# Substitutions in a nanobody against hypoxanthine phosphoribosyltransferase

The starting design is a nanobody that lays its CDR3 loop along a helix of hypoxanthine phosphoribosyltransferase from a Leptospiraceae bacterium, while CDR1 and CDR2 reach a nearby strand.

Target: MNQPGILIESSYIQEKVSSLGKQITEDYRGKELLLIGVLKGSFIFLADLARKIKLEHKIDFLRAASYGNSTRSSEILDLNFLMKESIEGKHVLLVEDIVDTGKTLNKIYESLFSQKPASLKLSALLVKEKVHRFAYPIDYPGFFIEDHFVVGYGLDFAEKYRHLDYIGILDENENPHPS

Starting nanobody: QVQLQESGGGLVQAGGSLRLSCAASERKSILDTMGWFRQGPGKEREFAAAINLRSGRTYYADSVKGRFTISRDNDKNTVYLQMNSLKPDDTAVYYCAAALAASEKYISRPEWYDYWGQGTQVTVSS

Computed backbone of the complex, before any changes:
């Protein structure tokens, strides 16, 4: 079975996650923290990050039901929140695998903000800095990457590759080889 | 894993200038911030200057502001510390440091930095 080429090695991912966890620990000291992962891609990043945050915190998830079905980013997305607890008055850290275009993430952010948390911040493992149109701060960015099609560490192509412990590139039929 | 290599230290007369360099391994895509700390004889390591590698924003300790300039060369994965108007009090071992995560709040704290160079001696004679 062919493996994707390595963009970011597992060891660098773990070092970055550890550093982010340290930063979040200091920033949220004395605050009640709620992590919300965006299913499915963030599940590995959230799991690893949560174990590096040295504060008591709660974990919840949400799912953007039309995330893979919509081809029109200006249309209203059907967001399916699976959260058991109200976020009103809580310090919420939204956890995402990648900020690609940022359009779906804008809708998620706005929906959560409308529920009146005490604070709302974002951690994203990967940021396509030059191409994304996310309108709000990325408070805890991991890696800034070029416009590659990436898989691994929770990210998929047709539900494949999520299990890889590294971030890989799939560029065989979509992009020219980088020079 | 990231390796930092300082160069450019040496002996200089008061009022003189030196330029320190710090080359990072080809891992700049994982680094957020690079900077310089210094440790004088019998003193604790103190912050001198830092630069955010993506934005280019610079930070300076009050003791060096206006005299030192930090800069970056992204193509060479290198940061520089131009030190002008040097004083005997600037005598120290200068350490390059790098951090994986951004935090302006913690920029001056040595424990925030994940990687360190071996240091280069700067001696300013009167």
């Amino acid at each position: 079975m062919n493996q994707p080429g390595i963009l970011i090695e597992s060891s660098y991912i773990q070092e970055k996650v550890s550093s982010l966890g340290k930063q979040i620990t200091e920033d949220y000291r004395g605050k009640e923290l709620l992590l919300i992962g965006v299913l499915k891609g963030s599940f590995i990043f959230l799991a690893d990050l949560a174990r590096k945050i040295k504060l008591e915190h709660k974990i919840d998830f949400l799912r953007a039901a039309s995330y893979g079905n919509s081809t029109r980013s200006s249309e209203i997305l059907d967001l399916n929140f699976l959260m058991k607890e109200s976020i009103e008055g809580k310090h919420v850290l939204l956890v995402e695998d990648i900020v690609d275009t940022g359009k779906t993430l804008n809708k998620i952010y706005e929906s959560l903000f409308s529920q009146k948390p005490a604070s709302l911040k974002l951690s994203a493992l990967l940021v396509k800095e030059k191409v994304h149109r996310f309108a709000y701060p990325i408070d805890y960015p991991g890696f800034f990457i070029e416009d590659h099609f990436v898989v691994g560490y929770g990210l998929d192509f047709a539900e494949k590759y999520r299990h890889l412990d590294y971030i890989g590139i799939l560029d065989e039929n979509e992009n020219p080889h980088p020079s | 894993q990231v390796q930092l290599q300082e160069s450019g230290g040496g002996l200089v007369q008061a009022g003189g200038s030196l330029r320190l360099s710090c080359a990072a391994s080809e891992r700049k895509s994982i680094l957020d911030t690079m900077g310089w700390f210094r440790q004088g004889p019998g003193k604790e390591r103190e912050f001198a200057a830092a630069i955010n590698l993506r934005s280019g924003r610079t930070y300076y300790a009050d003791s060096v502001k206006g005299r030192f300039t930090i800069s970056r060369d992204n193509d060479k994965n290198t940061v520089y510390l131009q030190m002008n108007s040097l004083k005997p009090d600037d005598t120290a071992v200068y350490y390059c440091a790098a951090a994986l995560a951004a935090s302006e709040k913690y920029i001056s704290r040595p424990e925030w930095y994940d990687y360190w160079g071996q240091g280069t001696q700067v001696t300013v004679s009167s």

Numbering is sequential along each chain, without an antibody scheme. Binder Leu100, Ala101, Tyr106, Glu111, Trp112 and Tyr115 cover the target helix from Glu15 to Asp27. Binder Ile30 rests against target Tyr12 and Phe143, and binder Arg54 forms a salt bridge with target Glu129. All structures and binding effects here are computed, not measured.

## Alanine 101 to leucine

What does a larger side chain do here in CDR3?

Prediction: The mutant underperforms in silico. Ala101 sits against target Ser19, and with leucine the nanobody cannot be placed reliably, perhaps for lack of room.

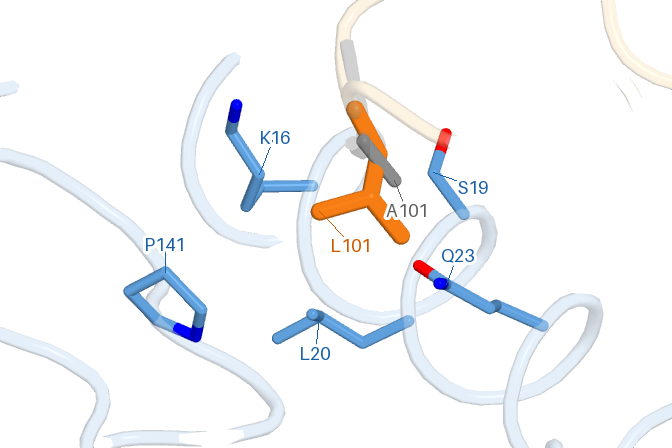
Alanine 101 (gray) to leucine (orange), with target Lys16, Ser19, Leu20 and Gln23 in blue. Each close-up shows one of several predicted models, with close polar atoms joined by dashes; only those that persist from model to model count as bonds in the text.

## Serine 29 to valine, tyrosine 106 to phenylalanine

What follows when CDR1 and CDR3 each give up a hydroxyl?

Prediction: The pair is predicted to be severely damaging. Ser29 grazes target Phe143, while Tyr106 lies against target Glu26 and hydrogen-bonds to Asp27. The mutant has no dependable pose, and the two effects cannot be separated here.

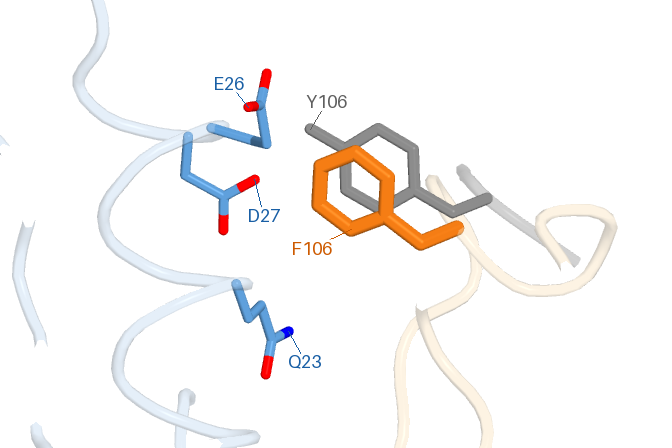
Tyrosine 106 to phenylalanine, beside target Gln23, Glu26 and Asp27.

## Aspartate 114 to glycine

How does CDR3 respond to removing this side chain?

Prediction: The substitution is predicted to impair binding. Asp114 only brushes target Ser19, which hardly explains why the pose becomes uncertain. Glycine may loosen the loop.

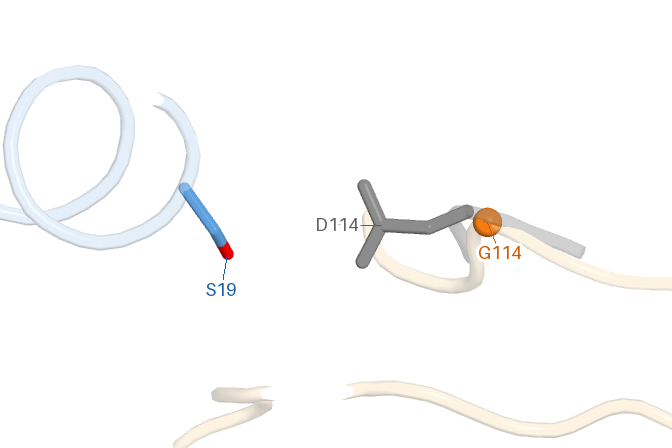
Aspartate 114 to glycine, near target Ser19.

## Tyrosine 106 to phenylalanine

What does this substitution do alone?

Prediction: It underperforms in silico, though less severely than the earlier pair. Phenylalanine cannot hydrogen-bond to target Asp27, and no reliable pose emerges, suggesting that a polar tip matters. Valine 29 probably adds to the pair's damage.

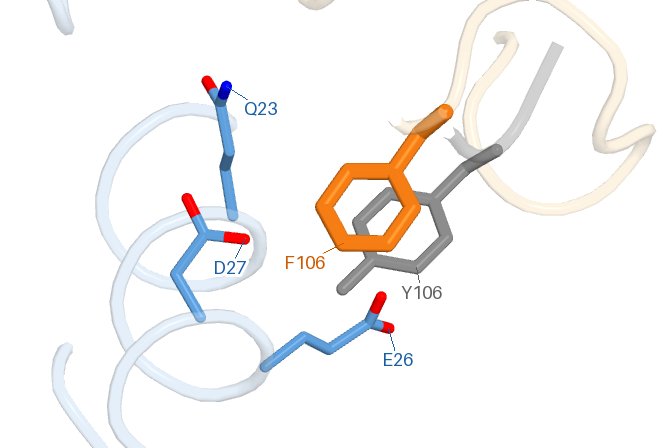
Tyrosine 106 to phenylalanine, with target Gln23, Glu26 and Asp27.

## Alanine 102 to valine

How does a branched side chain fare here in CDR3?

Prediction: It is predicted to be advantageous, and the mutant becomes the incumbent, the best design so far. Both residues merely skim target Gln23. Target Asp27 switches its hydrogen bond from binder Tyr106 to Ser103, so the gain may reflect a loop adjustment.

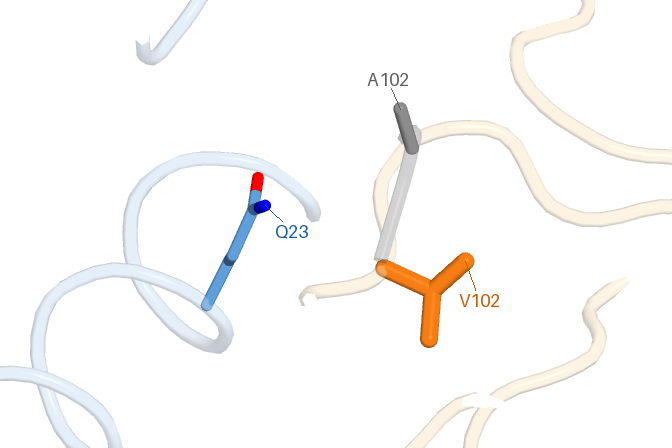
Alanine 102 to valine, near target Gln23.

## Tyrosine 106 to arginine

What happens when a positive charge faces the helix's acidic end?

Prediction: Arginine is predicted to be tolerated, and the incumbent stays. It keeps tyrosine's contact with target Glu26 and adds a salt bridge to Asp27. Among other shifts, binder Ser103 loses hydrogen bonds to target Gln23 and Asp27, which may offset the gain.

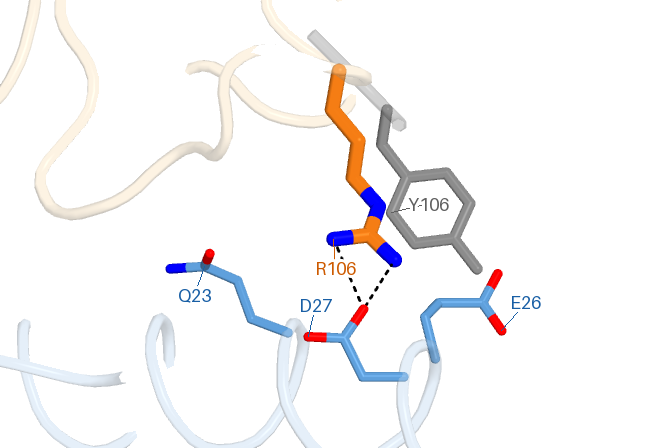
Tyrosine 106 to arginine, beside target Gln23, Glu26 and Asp27.

## Glutamate 104 to aspartate

Does the length of this CDR3 acid matter?

Prediction: The mutant matches the incumbent in silico and is not kept. Neither residue holds a steady contact with the target. Elsewhere, binder Glu26 settles against target Tyr12 without evident benefit.

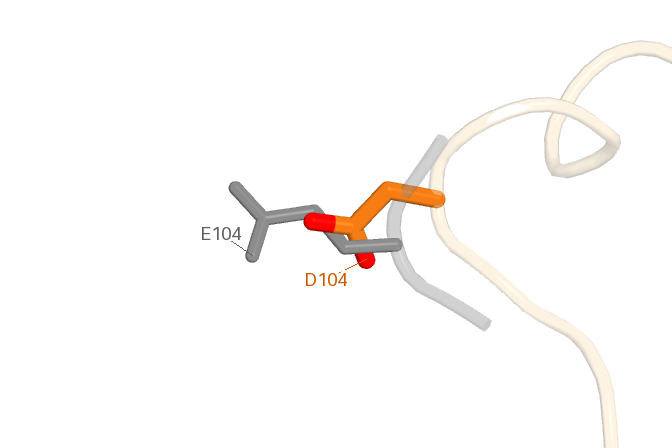
Glutamate 104 to aspartate, with no target residue close enough to draw.

## Glutamate 111 to arginine

What does reversing this CDR3 charge do?

Prediction: It is predicted to impair binding greatly. Glu111 makes a backbone hydrogen bond with target Lys22, whereas the mutant finds no convincing placement. Repulsion between arginine and that lysine is a plausible cause.

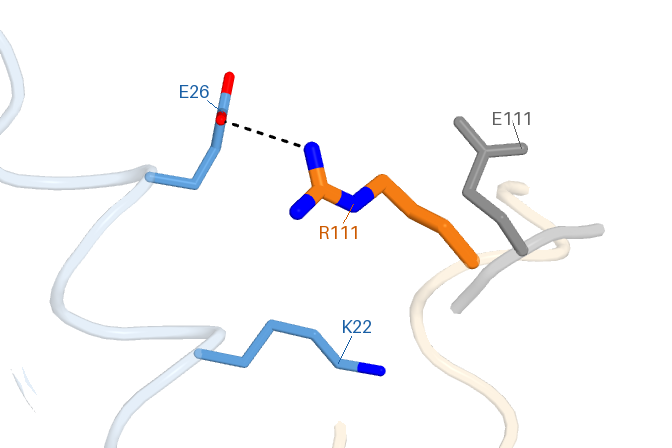
Glutamate 111 to arginine, near target Lys22 and Glu26.

## Valine 102 to isoleucine

Does one more carbon make a difference?

Prediction: Isoleucine is predicted to be tolerated, but valine stays. Contact with target Gln23 remains marginal, and a new hydrogen bond from binder Asp114 to target Ser19 brings no clear gain.

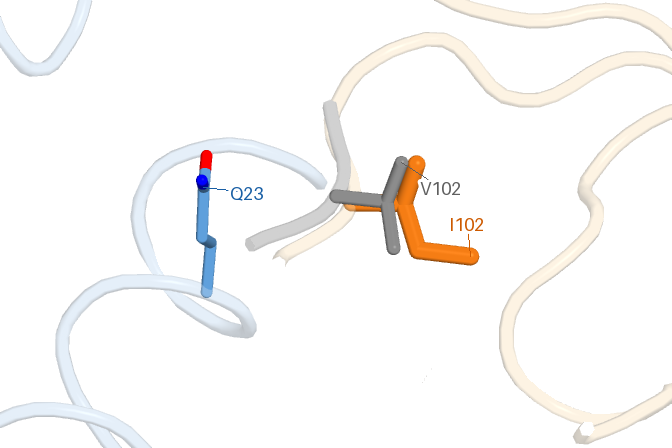
Valine 102 to isoleucine, beside target Gln23.

## Aspartate 114 to glutamate

How does a longer acid fare at this position?

Prediction: The mutant outperforms the incumbent in silico and replaces it. Where aspartate only brushes target Ser19, glutamate forms a hydrogen bond, probably because its carboxylate reaches the hydroxyl more easily.

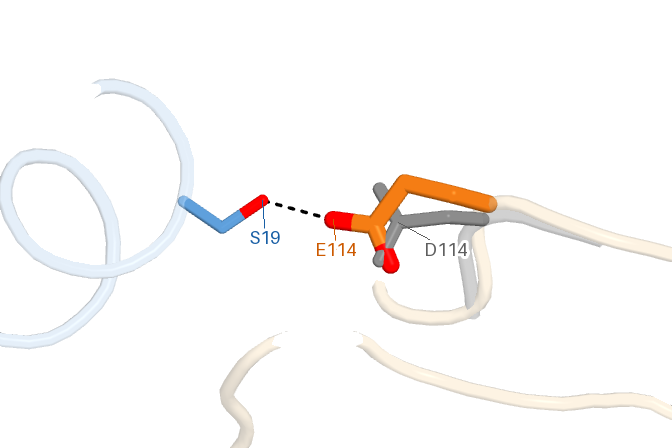
Aspartate 114 to glutamate, near target Ser19.

## Lysine 28 to leucine, serine 29 to phenylalanine, arginine 54 to tyrosine, proline 110 to glutamate

What comes of changing all three loops together?

Prediction: The set is predicted to improve binding, and all four substitutions carry forward. Ser29 only skirts the target, whereas Phe29 nestles against its hydrophobic Leu7, Ile8, Phe143 and Ile145. Tyr54, like arginine, leans on target Glu129 and Phe144. Positions 28 and 110 make no lasting contact before or after, and binder Ser103 loses its bond to target Asp27. Phe29 seems the likeliest contributor, but is not tested alone.

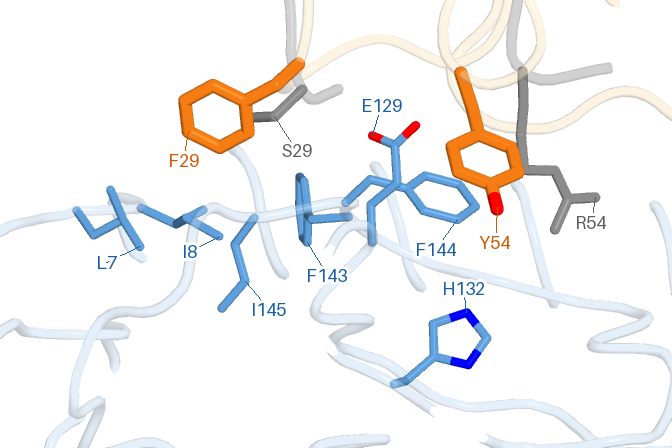
Serine 29 to phenylalanine and arginine 54 to tyrosine, with target Leu7, Ile8, Glu129, Phe143, Phe144 and Ile145.

## Serine 103 to asparagine

What does an amide do in place of this CDR3 hydroxyl?

Prediction: The substitution is predicted to be neutral and is not kept. A backbone hydrogen bond with target Gln23 gives way to packing against that residue, apparently an even trade.

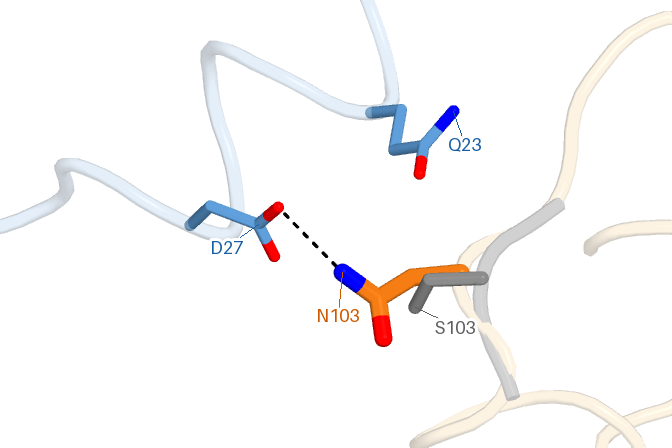
Serine 103 to asparagine, near target Gln23 and Asp27.

## Aspartate 32 to glycine, leucine 100 to valine, serine 103 to valine, tyrosine 115 to tryptophan

How does the design take four substitutions facing the helix?

Prediction: This mutant underperforms by a wide margin in silico. In the incumbent, Leu100 and Tyr115 engage target Glu15, Leu100 and Ser103 make backbone hydrogen bonds with target Lys16 and Gln23 respectively, and Asp32 grazes Lys16. The mutant yields no trustworthy pose, and no single substitution can be blamed.

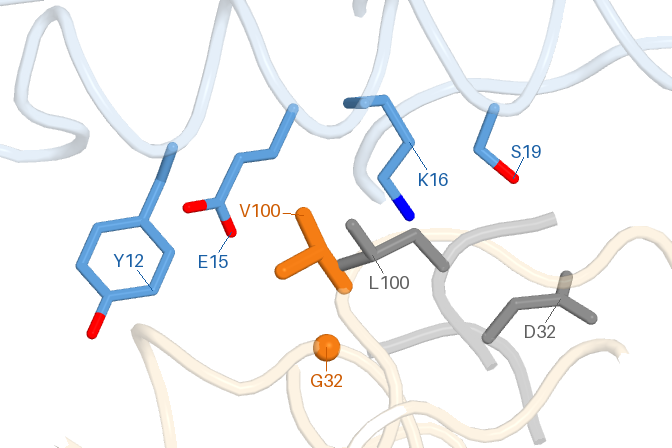
Leucine 100 to valine and aspartate 32 to glycine, with target Tyr12, Glu15, Lys16 and Ser19.

## Phenylalanine 29 to leucine, leucine 100 to asparagine

What if CDR1 takes a smaller hydrophobic residue and CDR3 a polar one?

Prediction: The pair is predicted to be damaging. Leu29 keeps target Phe143 but loses Leu7, Ile8 and Ile145. Asn100 retains the backbone bond with target Lys16 and trades packing against Glu15 for hydrogen bonds to Glu15 and Ser19. Lost hydrophobic contact may outweigh these and other new contacts, though neither substitution is isolated.

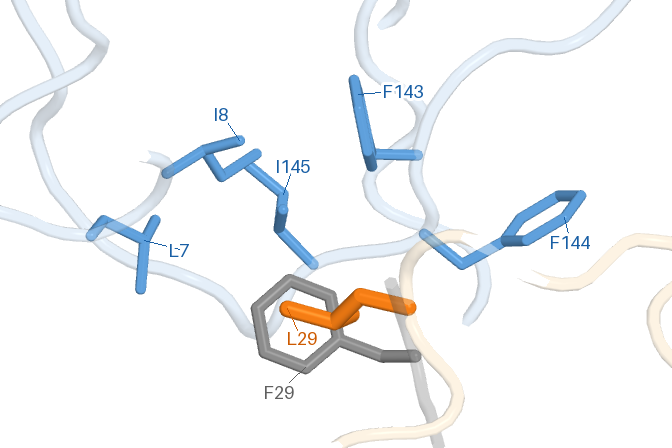
Phenylalanine 29 to leucine, with target Leu7, Ile8, Phe143 and Ile145.

## Asparagine 52 to arginine, valine 102 to serine

What do a charge in CDR2 and a hydroxyl in CDR3 bring?

Prediction: Together they are predicted to be advantageous, and both are kept. Neither residue at 52 steadily touches the target, and serine, like valine, only skims target Gln23. The contacts do not explain the gain.

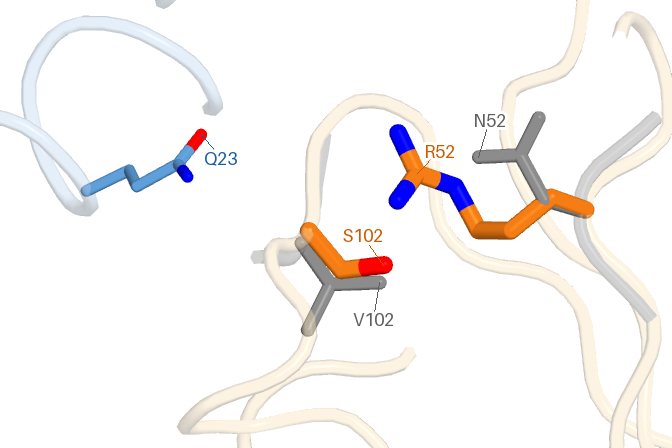
Valine 102 to serine and asparagine 52 to arginine, with target Gln23.

## The final design

This last incumbent is the overall best and far outperforms the start in silico. It carries Leu28, Phe29, Arg52, Tyr54, Ser102, Glu110 and Glu114.

Final nanobody: QVQLQESGGGLVQAGGSLRLSCAASERLFILDTMGWFRQGPGKEREFAAAIRLYSGRTYYADSVKGRFTISRDNDKNTVYLQMNSLKPDDTAVYYCAAALASSEKYISREEWYEYWGQGTQVTVSS

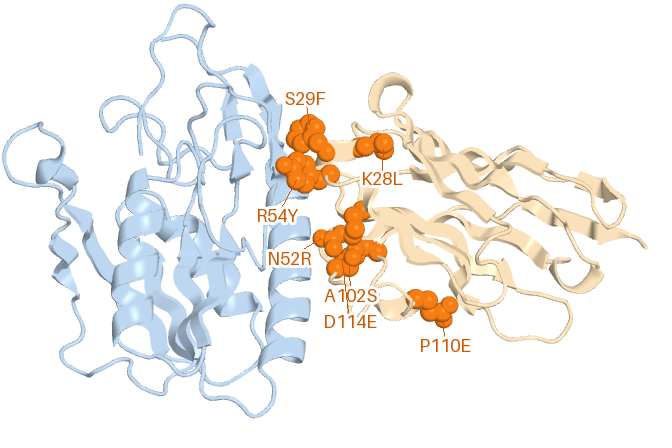
The final complex, with the target pale blue, the binder pale orange and the substituted side chains as orange spheres.

## What does this target want from a binder?

On the target's hydrophobic strands, the predictions favor designs with a large aromatic residue at binder position 29, alongside Ile30 and Tyr54. Along the helix, they favor leucine at binder position 100, a small residue at 101, a hydrogen-bond donor such as tyrosine or arginine at 106, and glutamate at 111 and 114, facing target Lys22 and Ser19. Binder Trp112 and Tyr115 also carry the modelled interface, though neither is varied alone.

The predictions disfavor bulk at binder position 101, phenylalanine at 106, arginine at 111 and glycine at 114. Positions with little direct contact, such as 102, can still shift predicted binding, while extra hydrogen bonds do not guarantee a gain.